# Replacing residues in a nanobody against a Chloropicon LYR protein

The target is the Complex 1 LYR protein domain-containing protein from Chloropicon.

Target sequence: MASSTQVGHLFRQYMRAAQKFPDVNVREFLKRRGREEFRKHANETDGTKLKKIITEGEKSIAMIERTSLVYGIYAPKHPSVLMK

Starting nanobody, numbered sequentially along the chain: QVQLVESGGGSVQAGGSLRLSCAASGNILGIVAMGWFRQGPGKEREGVASIDLPRDKTYYTDSVKGRFTISQDNAKNTIYLQMNSLKPEDTAMYFCAGAQLGVRNLLRPSEMDYWGRGTQVTVSS

This is the structural model for those sequences.
Amino acid sequence: MASSTQVGHLFRQYMRAAQKFPDVNVREFLKRRGREEFRKHANETDGTKLKKIITEGEKSIAMIERTSLVYGIYAPKHPSVLMK
Amino acid sequence: QVQLVESGGGSVQAGGSLRLSCAASGNILGIVAMGWFRQGPGKEREGVASIDLPRDKTYYTDSVKGRFTISQDNAKNTIYLQMNSLKPEDTAMYFCAGAQLGVRNLLRPSEMDYWGRGTQVTVSS
């Protein structure tokens, strides 16, 4: 069964945003969670539910992009690379 | 909108055990930490146990170390609190909480962005 073109586009946008996150643990966590959530909605046909998925997804992308920028600027150095 | 739903609370005699569950749903894509907080009568809400979801790293307040265990089921977006060797002092309303990217102190209530309605735990002597 075909998924909405908008949901597929949203998923690709999400994955691009997650890939930009500098911390490897957070980046891979966000990517995995994105794949799982997209899979749950792959066959969704209810227009109201689809709108909610798109709206919530757009909010998540915006938050990830904002946090990725700030986190990269203010992220603490990994303990193993701090000067000893 | 994020929804956090707790379950598993109840009454138990001292020395007993309870297991709390908290399922997260809604716009969870940016939540990177979840935890359990509690508030006893006339007291401030305090952190009990929290987990850094991406790193599966756990944090506990001193009074519960060795007795309580937090864990996660990533597939269900659910965290658990196994509470063993319960004491009357553990009597409180237990809240599930979640935090967005950027959280630093996972046991600090003011750094949590989302809260459940709470589940009562009562430990009788």

All structures and binding outcomes here come from computation, and none has been measured.

## L101T

The binder's Leu101, in CDR3, rests against the target's Phe21, Ile64 and Thr67. Does the L101T mutant lose affinity?

Result: Yes, predicted affinity falls. The binder shifts, and Thr101 only grazes the target's Thr67 and Tyr74. Threonine is probably too short and polar for this largely hydrophobic patch. The starting design remains the parent.

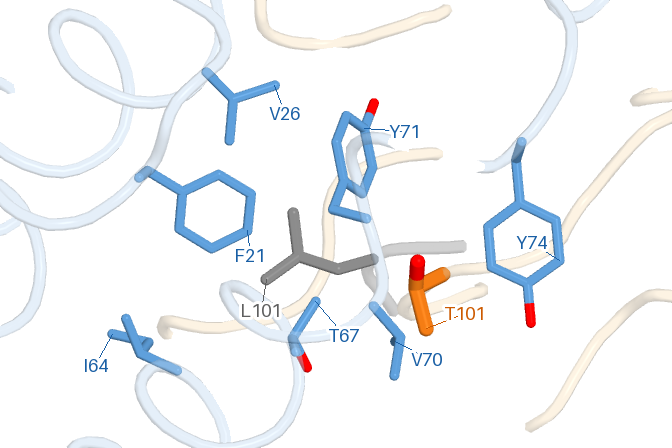
L101T near the target's Phe21, Ile64, Thr67 and Tyr74, with the old side chain gray, the new one orange and target residues blue. Dashes in these pictures mark polar contacts in a single prediction; the text goes by what most predictions agree on, which may be fewer bonds.

## L29A and P54L

The binder's Leu29, in CDR1, lies against the target's Tyr14, Arg33, Glu37 and Ser60. Its Pro54, in CDR2, meets the target's Asn25, Val26 and Phe29. With both replaced, how does the mutant compare with the parent?

Result: It is predicted to bind much worse. No reliable bound arrangement emerges, and the pair is dropped. Alanine removes hydrophobic bulk while leucine removes proline's rigidity, and either could be responsible.

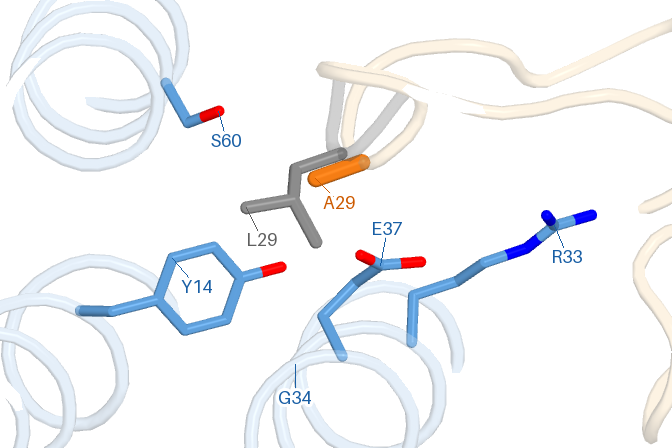
L29A with the target's Tyr14, Arg33, Glu37 and Ser60.

## P54H

This mutant changes only Pro54, the binder's contact with Asn25, Val26 and Phe29 of the target. Is histidine there a gain, a loss or neutral?

Result: A large predicted loss. The model cannot place the binder with confidence. Proline's compact ring may both fit this surface and hold CDR2 in shape, so it stays.

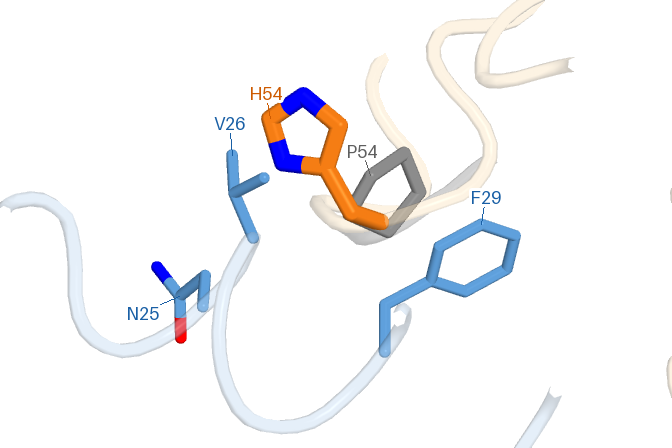
P54H with the target's Asn25, Val26 and Phe29.

## L29R and R55G

The binder's Leu29 sits by the target's Tyr14 and Arg33, while its Arg55 forms a salt bridge with the target's Asp23 and touches Asn25. Would L29R with R55G be worth keeping?

Result: No, predicted binding declines sharply, and no dependable complex is found. Arg29 would bring a positive charge close to the target's Arg33, and Gly55 cannot make the salt bridge. The two effects cannot be separated here.

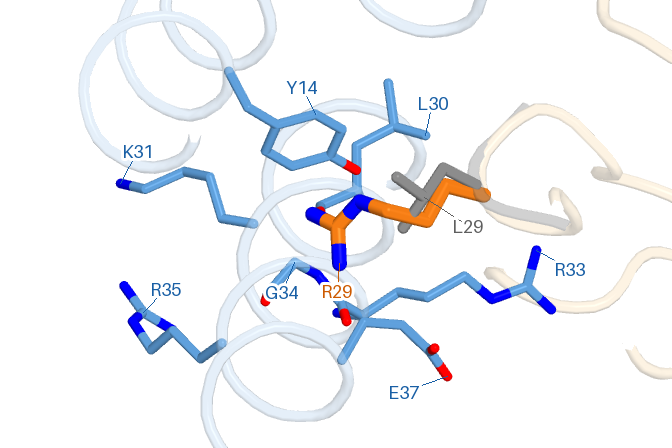
L29R, laid onto the parent's pose, with the target's Tyr14, Arg33, Gly34 and Glu37.

## L29Y and L101K

Two of the binder's leucines change here: Leu29, beside the target's Tyr14 and Arg33, and Leu101, beside its Phe21 and Ile64. Is the mutant weaker or stronger?

Result: Far weaker in the prediction, with no trustworthy pose. Tyrosine may be too bulky for one site, or lysine's charge unwelcome at the other. The parent keeps both leucines.

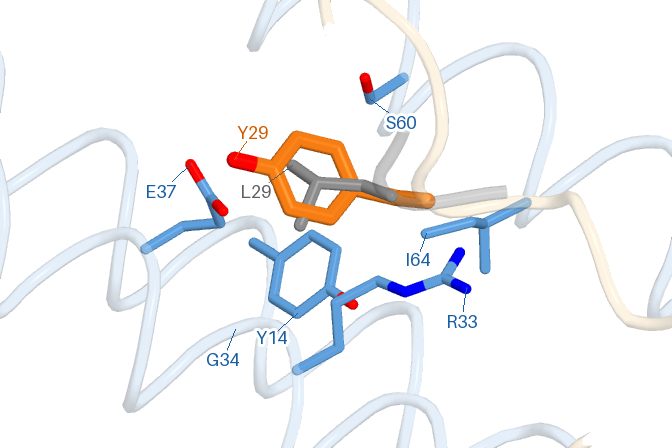
L29Y with the target's Tyr14, Arg33, Glu37 and Ser60.

## L53F

The binder's Leu53, in CDR2, leans on the target's Phe29. Does phenylalanine in its place cost affinity?

Result: No, the mutant gains predicted affinity. Phe53 keeps that contact, the pose moves, and the binder's Val32 now reaches Phe29 too. An aromatic partner and an extra hydrophobic neighbour probably cover the target's ring more fully. This mutant becomes the parent.

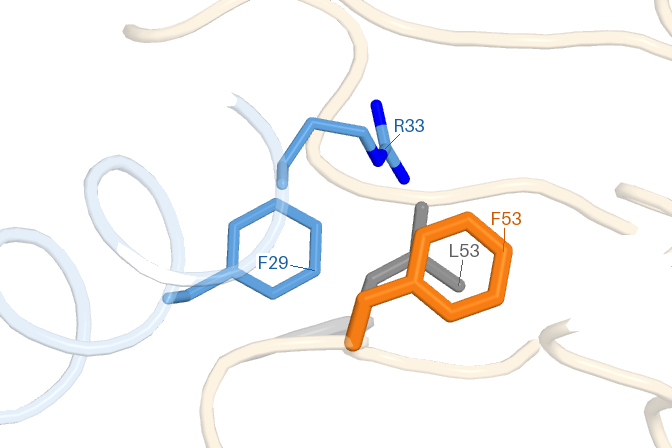
L53F with the target's Phe29 and Arg33.

## I28H

The binder's Ile28, in CDR1, hydrogen-bonds through its backbone to the target's Arg33 and lies along Arg33 and Glu37. Does the I28H mutant bind better or worse than the parent?

Result: Worse, according to the model. The backbone bond survives, but the packing against both residues goes. Elsewhere, the binder's Ala75 gains a backbone hydrogen bond to the target's Lys40, and its Leu101 loses touch with the target's Leu30. Histidine may subtly unsettle the fit, and Ile28 is retained.

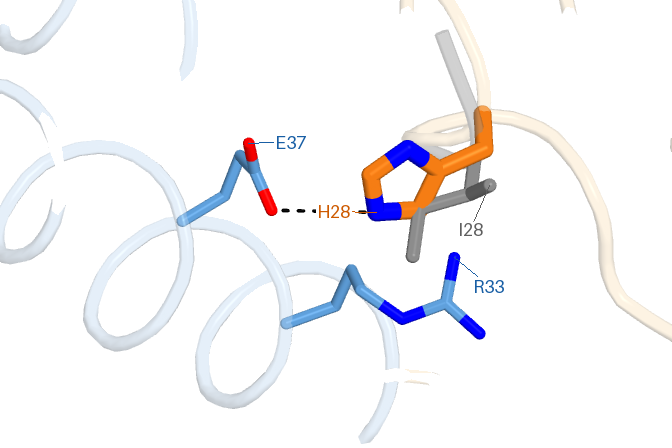
I28H with the target's Arg33 and Glu37.

## I31V and Y59W

The binder's Ile31 makes a backbone hydrogen bond to the target's Arg33, while its Tyr59 has no consistent partner on the target. Is this pair of replacements a gain, a loss or neutral?

Result: Neutral in the prediction. Val31 keeps the bond, as suits a backbone interaction, and Trp59 reaches the target's His78 and Pro79. The added contact brings no evident net benefit, so the parent is unchanged.

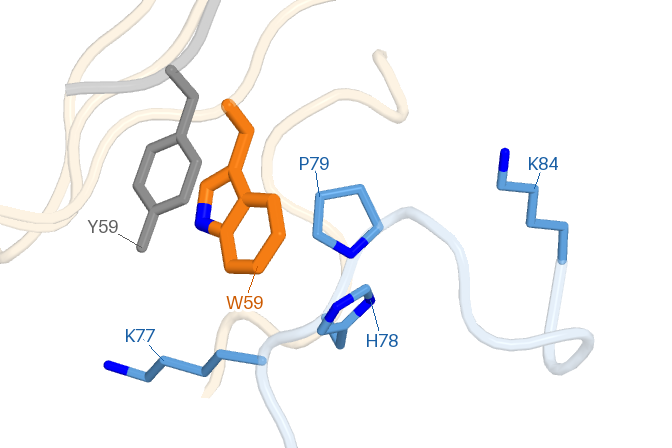
Y59W with the target's Lys77, His78, Pro79 and Lys84.

## V103W

The binder's Val103, in CDR3, makes no lasting contact with the target. Would tryptophan there be worth adopting?

Result: No, modelled binding declines. Trp103 merely brushes the target's Pro76 and Pro79, while the binder's Leu101 loses contact with the target's Leu30. The large ring may disturb CDR3 without finding a pocket of its own.

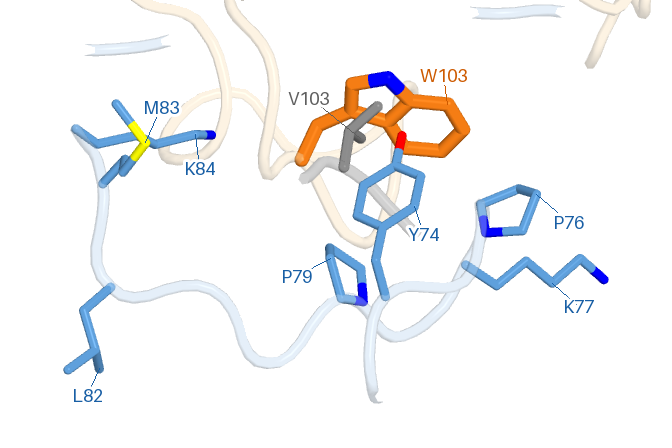
V103W with the target's Tyr74, Pro76, Pro79 and Met83.

## G30L

The binder's Gly30, in CDR1, makes only glancing contact with the target's Met63. Is the binder weaker or stronger with leucine there?

Result: Stronger, as computed. The new side chain settles against the target's Ser60, Met63 and Ile64. Binder residues Gln1 and Asn27 lose backbone-mediated hydrogen bonds with the target's Glu56, and Ile28 stops packing against Arg33. Covering the largely hydrophobic helix face apparently outweighs those losses, and this mutant becomes the parent.

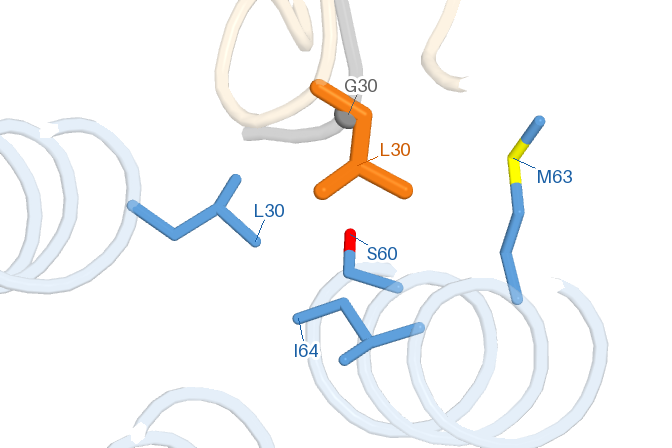
G30L with the target's Leu30, Ser60, Met63 and Ile64.

## L30I

The binder's new Leu30 nestles against the target's Ser60, Met63 and Ile64. Does switching to isoleucine lose affinity?

Result: No, predicted affinity is preserved. Ile30 touches the same residues, and nearby contacts return, including the bond from the binder's Asn27 to the backbone of the target's Glu56. The site seems to accept either branching pattern. Without a clear improvement, leucine stays.

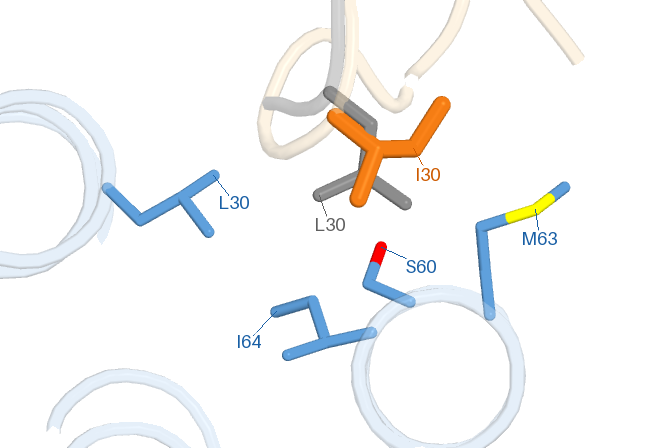
L30I with the target's Leu30, Ser60, Met63 and Ile64.

## L101Y

In this parent, the binder's Leu101 contacts the target's Phe21, Leu30, Ile64 and Thr67. Does a mutant with tyrosine there hold the target more tightly or less?

Result: Far less, as predicted binding drops steeply. Tyr101 keeps Phe21 and Thr67 but trades the target's Leu30 and Ile64 for Val26 and Tyr71. The binder moves, and its Asn27 lets go of the target's Glu56. With threonine also unfavorable, this site appears to need leucine's size and shape as well as its hydrophobicity. Leu101 stays.

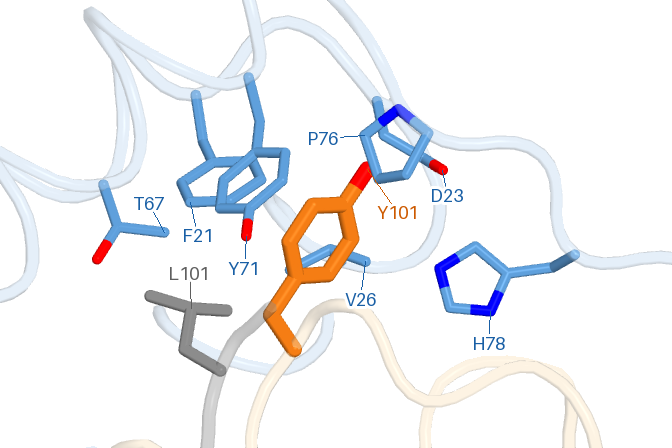
L101Y with the target's Phe21, Val26, Thr67 and Tyr71.

## I28T

The binder's Ile28 now has its backbone bond to the target's Arg33 and a contact with Glu37. Is threonine a gain, a loss or neutral?

Result: Neutral, the model suggests. Thr28 keeps the bond and gives up Glu37, so that contact seems dispensable. Threonine branches close to the backbone as isoleucine does, which may explain why it is tolerated where histidine is not. The parent stands.

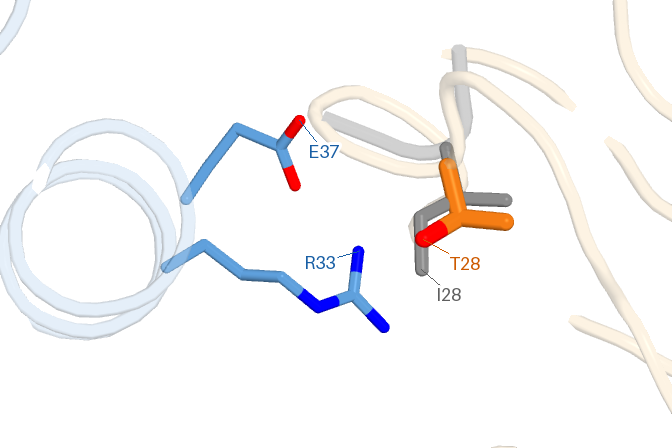
I28T with the target's Arg33 and Glu37.

## R55Y

The binder's Arg55 pairs with the target's negatively charged Asp23 and touches Asn25. Would R55Y be worth keeping?

Result: Not especially, as predicted binding barely changes. Tyr55 hydrogen-bonds to Asp23 and lies against both residues, while the binder's Ile28 and Leu29 pick up the target's Arg33 and Phe38, respectively. A neutral hydrogen-bonding group can apparently stand in for the salt bridge. Arg55 remains.

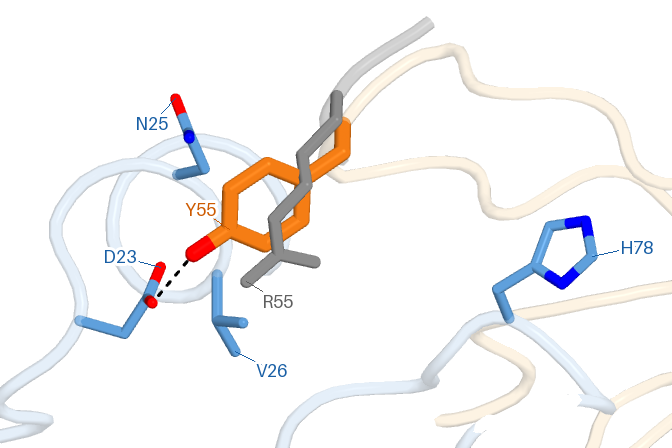
R55Y with the target's Asp23, Asn25, Val26 and His78.

## L30S and L106V

The binder's Leu30 covers the target's Ser60, Met63 and Ile64, whereas its Leu106, in CDR3, has no regular contact with the target. Is this double mutant weaker or stronger?

Result: Weaker by prediction, and it is set aside. Ser30 only skims Ser60 and Met63, and Val106 stays off the target. Lost hydrophobic packing at position 30 is a plausible cause, though neither replacement is tested alone.

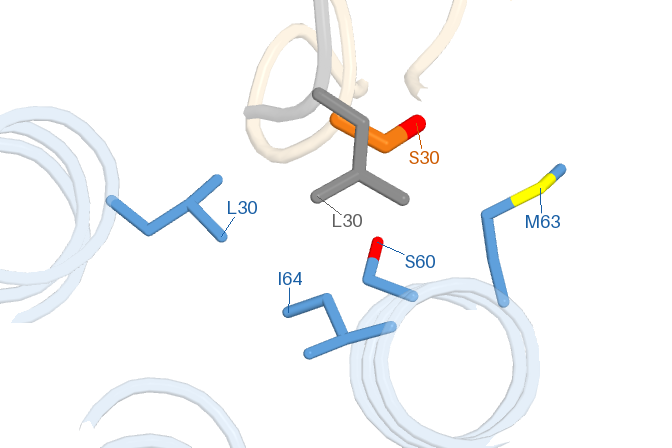
L30S, from the mutant carrying L106V, with the target's Leu30, Ser60, Met63 and Ile64.

## L30S and L106S

Serine again replaces the binder's Leu30 beside the target's Met63 and Ile64, and also replaces the non-contacting Leu106. Does this mutant lose affinity?

Result: Yes, the predicted loss is large. Ser30 holds only Met63, the binder shifts, and its Asn27 loses a hydrogen bond to the target's Glu56. New bonds to the target's Glu37 and Lys40 do not compensate. This mutant differs from the previous one only at position 106, which still makes no steady contact, so a hydrophobic residue there may support CDR3 from within. Neither replacement is kept.

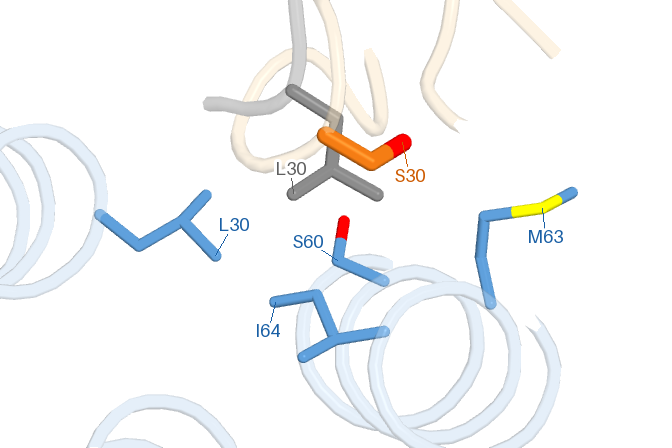
L30S, from the mutant carrying L106S, with the target's Leu30, Ser60, Met63 and Ile64.

## P54W

The binder's Pro54 still sits against the target's Asn25, Val26 and Phe29. Does the mutant with tryptophan there bind better or worse?

Result: Much worse in the model, which finds no convincing way to dock the mutant. As with histidine, a larger side chain may crowd the site, or the loop may depend on proline's constrained backbone. Proline is retained.

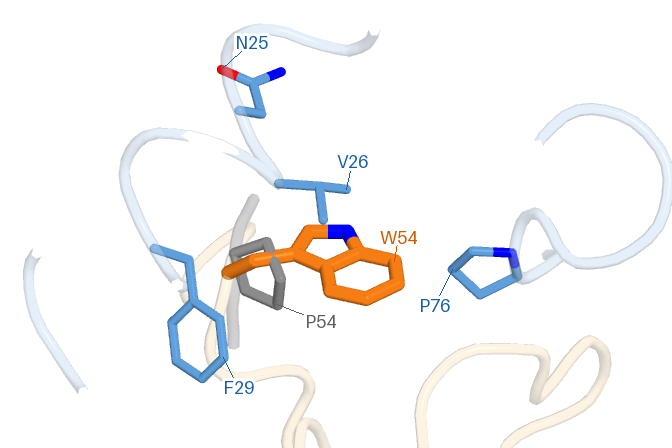
P54W with the target's Asn25, Val26, Phe29 and Pro76.

## I31T and L106I

The binder's Ile31 bonds to the target's Arg33 through its backbone, and its Leu106 makes no sustained target contact. Are I31T and L106I together a gain, a loss or neutral?

Result: A predicted gain. Thr31 keeps the bond, and Ile106 remains off the interface. The binder's Ile28 regains packing against the target's Arg33, and its Leu29 reaches Phe38. Those same additions accompany the neutral R55Y, so the contacts do not fully explain the improvement, and neither replacement can take sole credit. Both are carried forward.

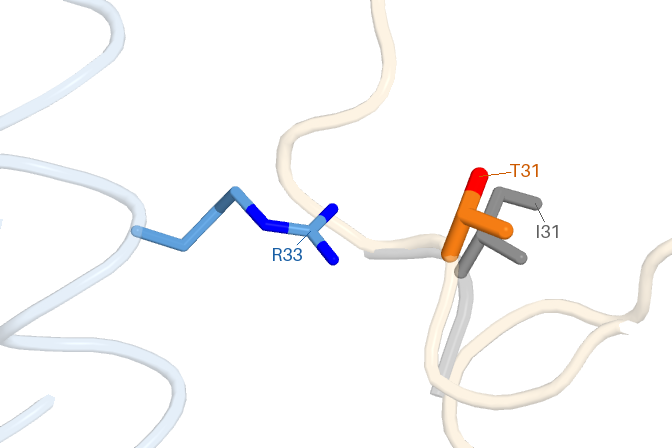
I31T with the target's Arg33.

## What this target wants from a binder

The best design carries G30L, I31T, L53F and L106I. It is predicted to bind far better than the starting nanobody, with a confidently modelled interface.

Final sequence: QVQLVESGGGSVQAGGSLRLSCAASGNILLTVAMGWFRQGPGKEREGVASIDFPRDKTYYTDSVKGRFTISQDNAKNTIYLQMNSLKPEDTAMYFCAGAQLGVRNILRPSEMDYWGRGTQVTVSS

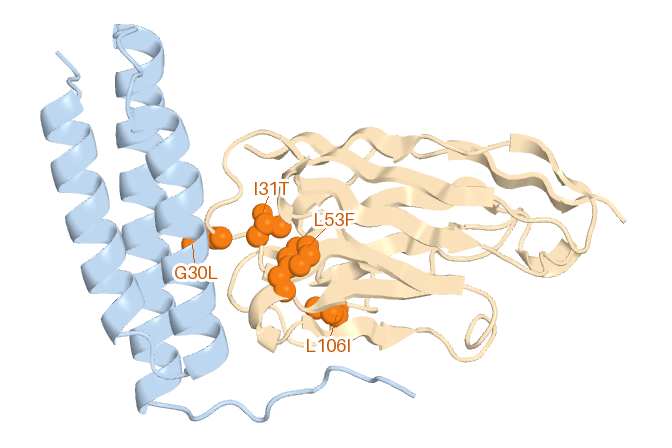
The final complex, with the target pale blue, the binder pale orange and side chains that differ from the start as orange spheres.

The predictions favor well-fitted hydrophobic side chains on the target's helices. Binder position 30 suits leucine or isoleucine against Ser60, Met63 and Ile64. Position 101 suits leucine against Phe21, Ile64 and Thr67. Around the target's Phe29, the favored arrangement is Phe53 and Pro54, joined by Val32. The binder's Leu29, against Tyr14, Arg33, Glu37 and Phe38, also looks worth preserving, although it is only ever replaced alongside another residue.

Polar contacts complete the modelled interface. The backbones of binder residues 28 and 31 bond to the target's Arg33, with isoleucine or threonine acceptable at both in the designs tried. The binder's Asn27 bonds to Glu56, and position 55 can engage Asp23 with arginine or tyrosine. Away from the target, position 106 appears to prefer a hydrophobic side chain.

The predictions argue against replacing Pro54 with a bulky residue, putting threonine or tyrosine at 101, histidine at 28 or tryptophan at 103, and using serine at 30 and 106. Reaching toward the target's His78 and Pro79 with a large ring brings no predicted benefit.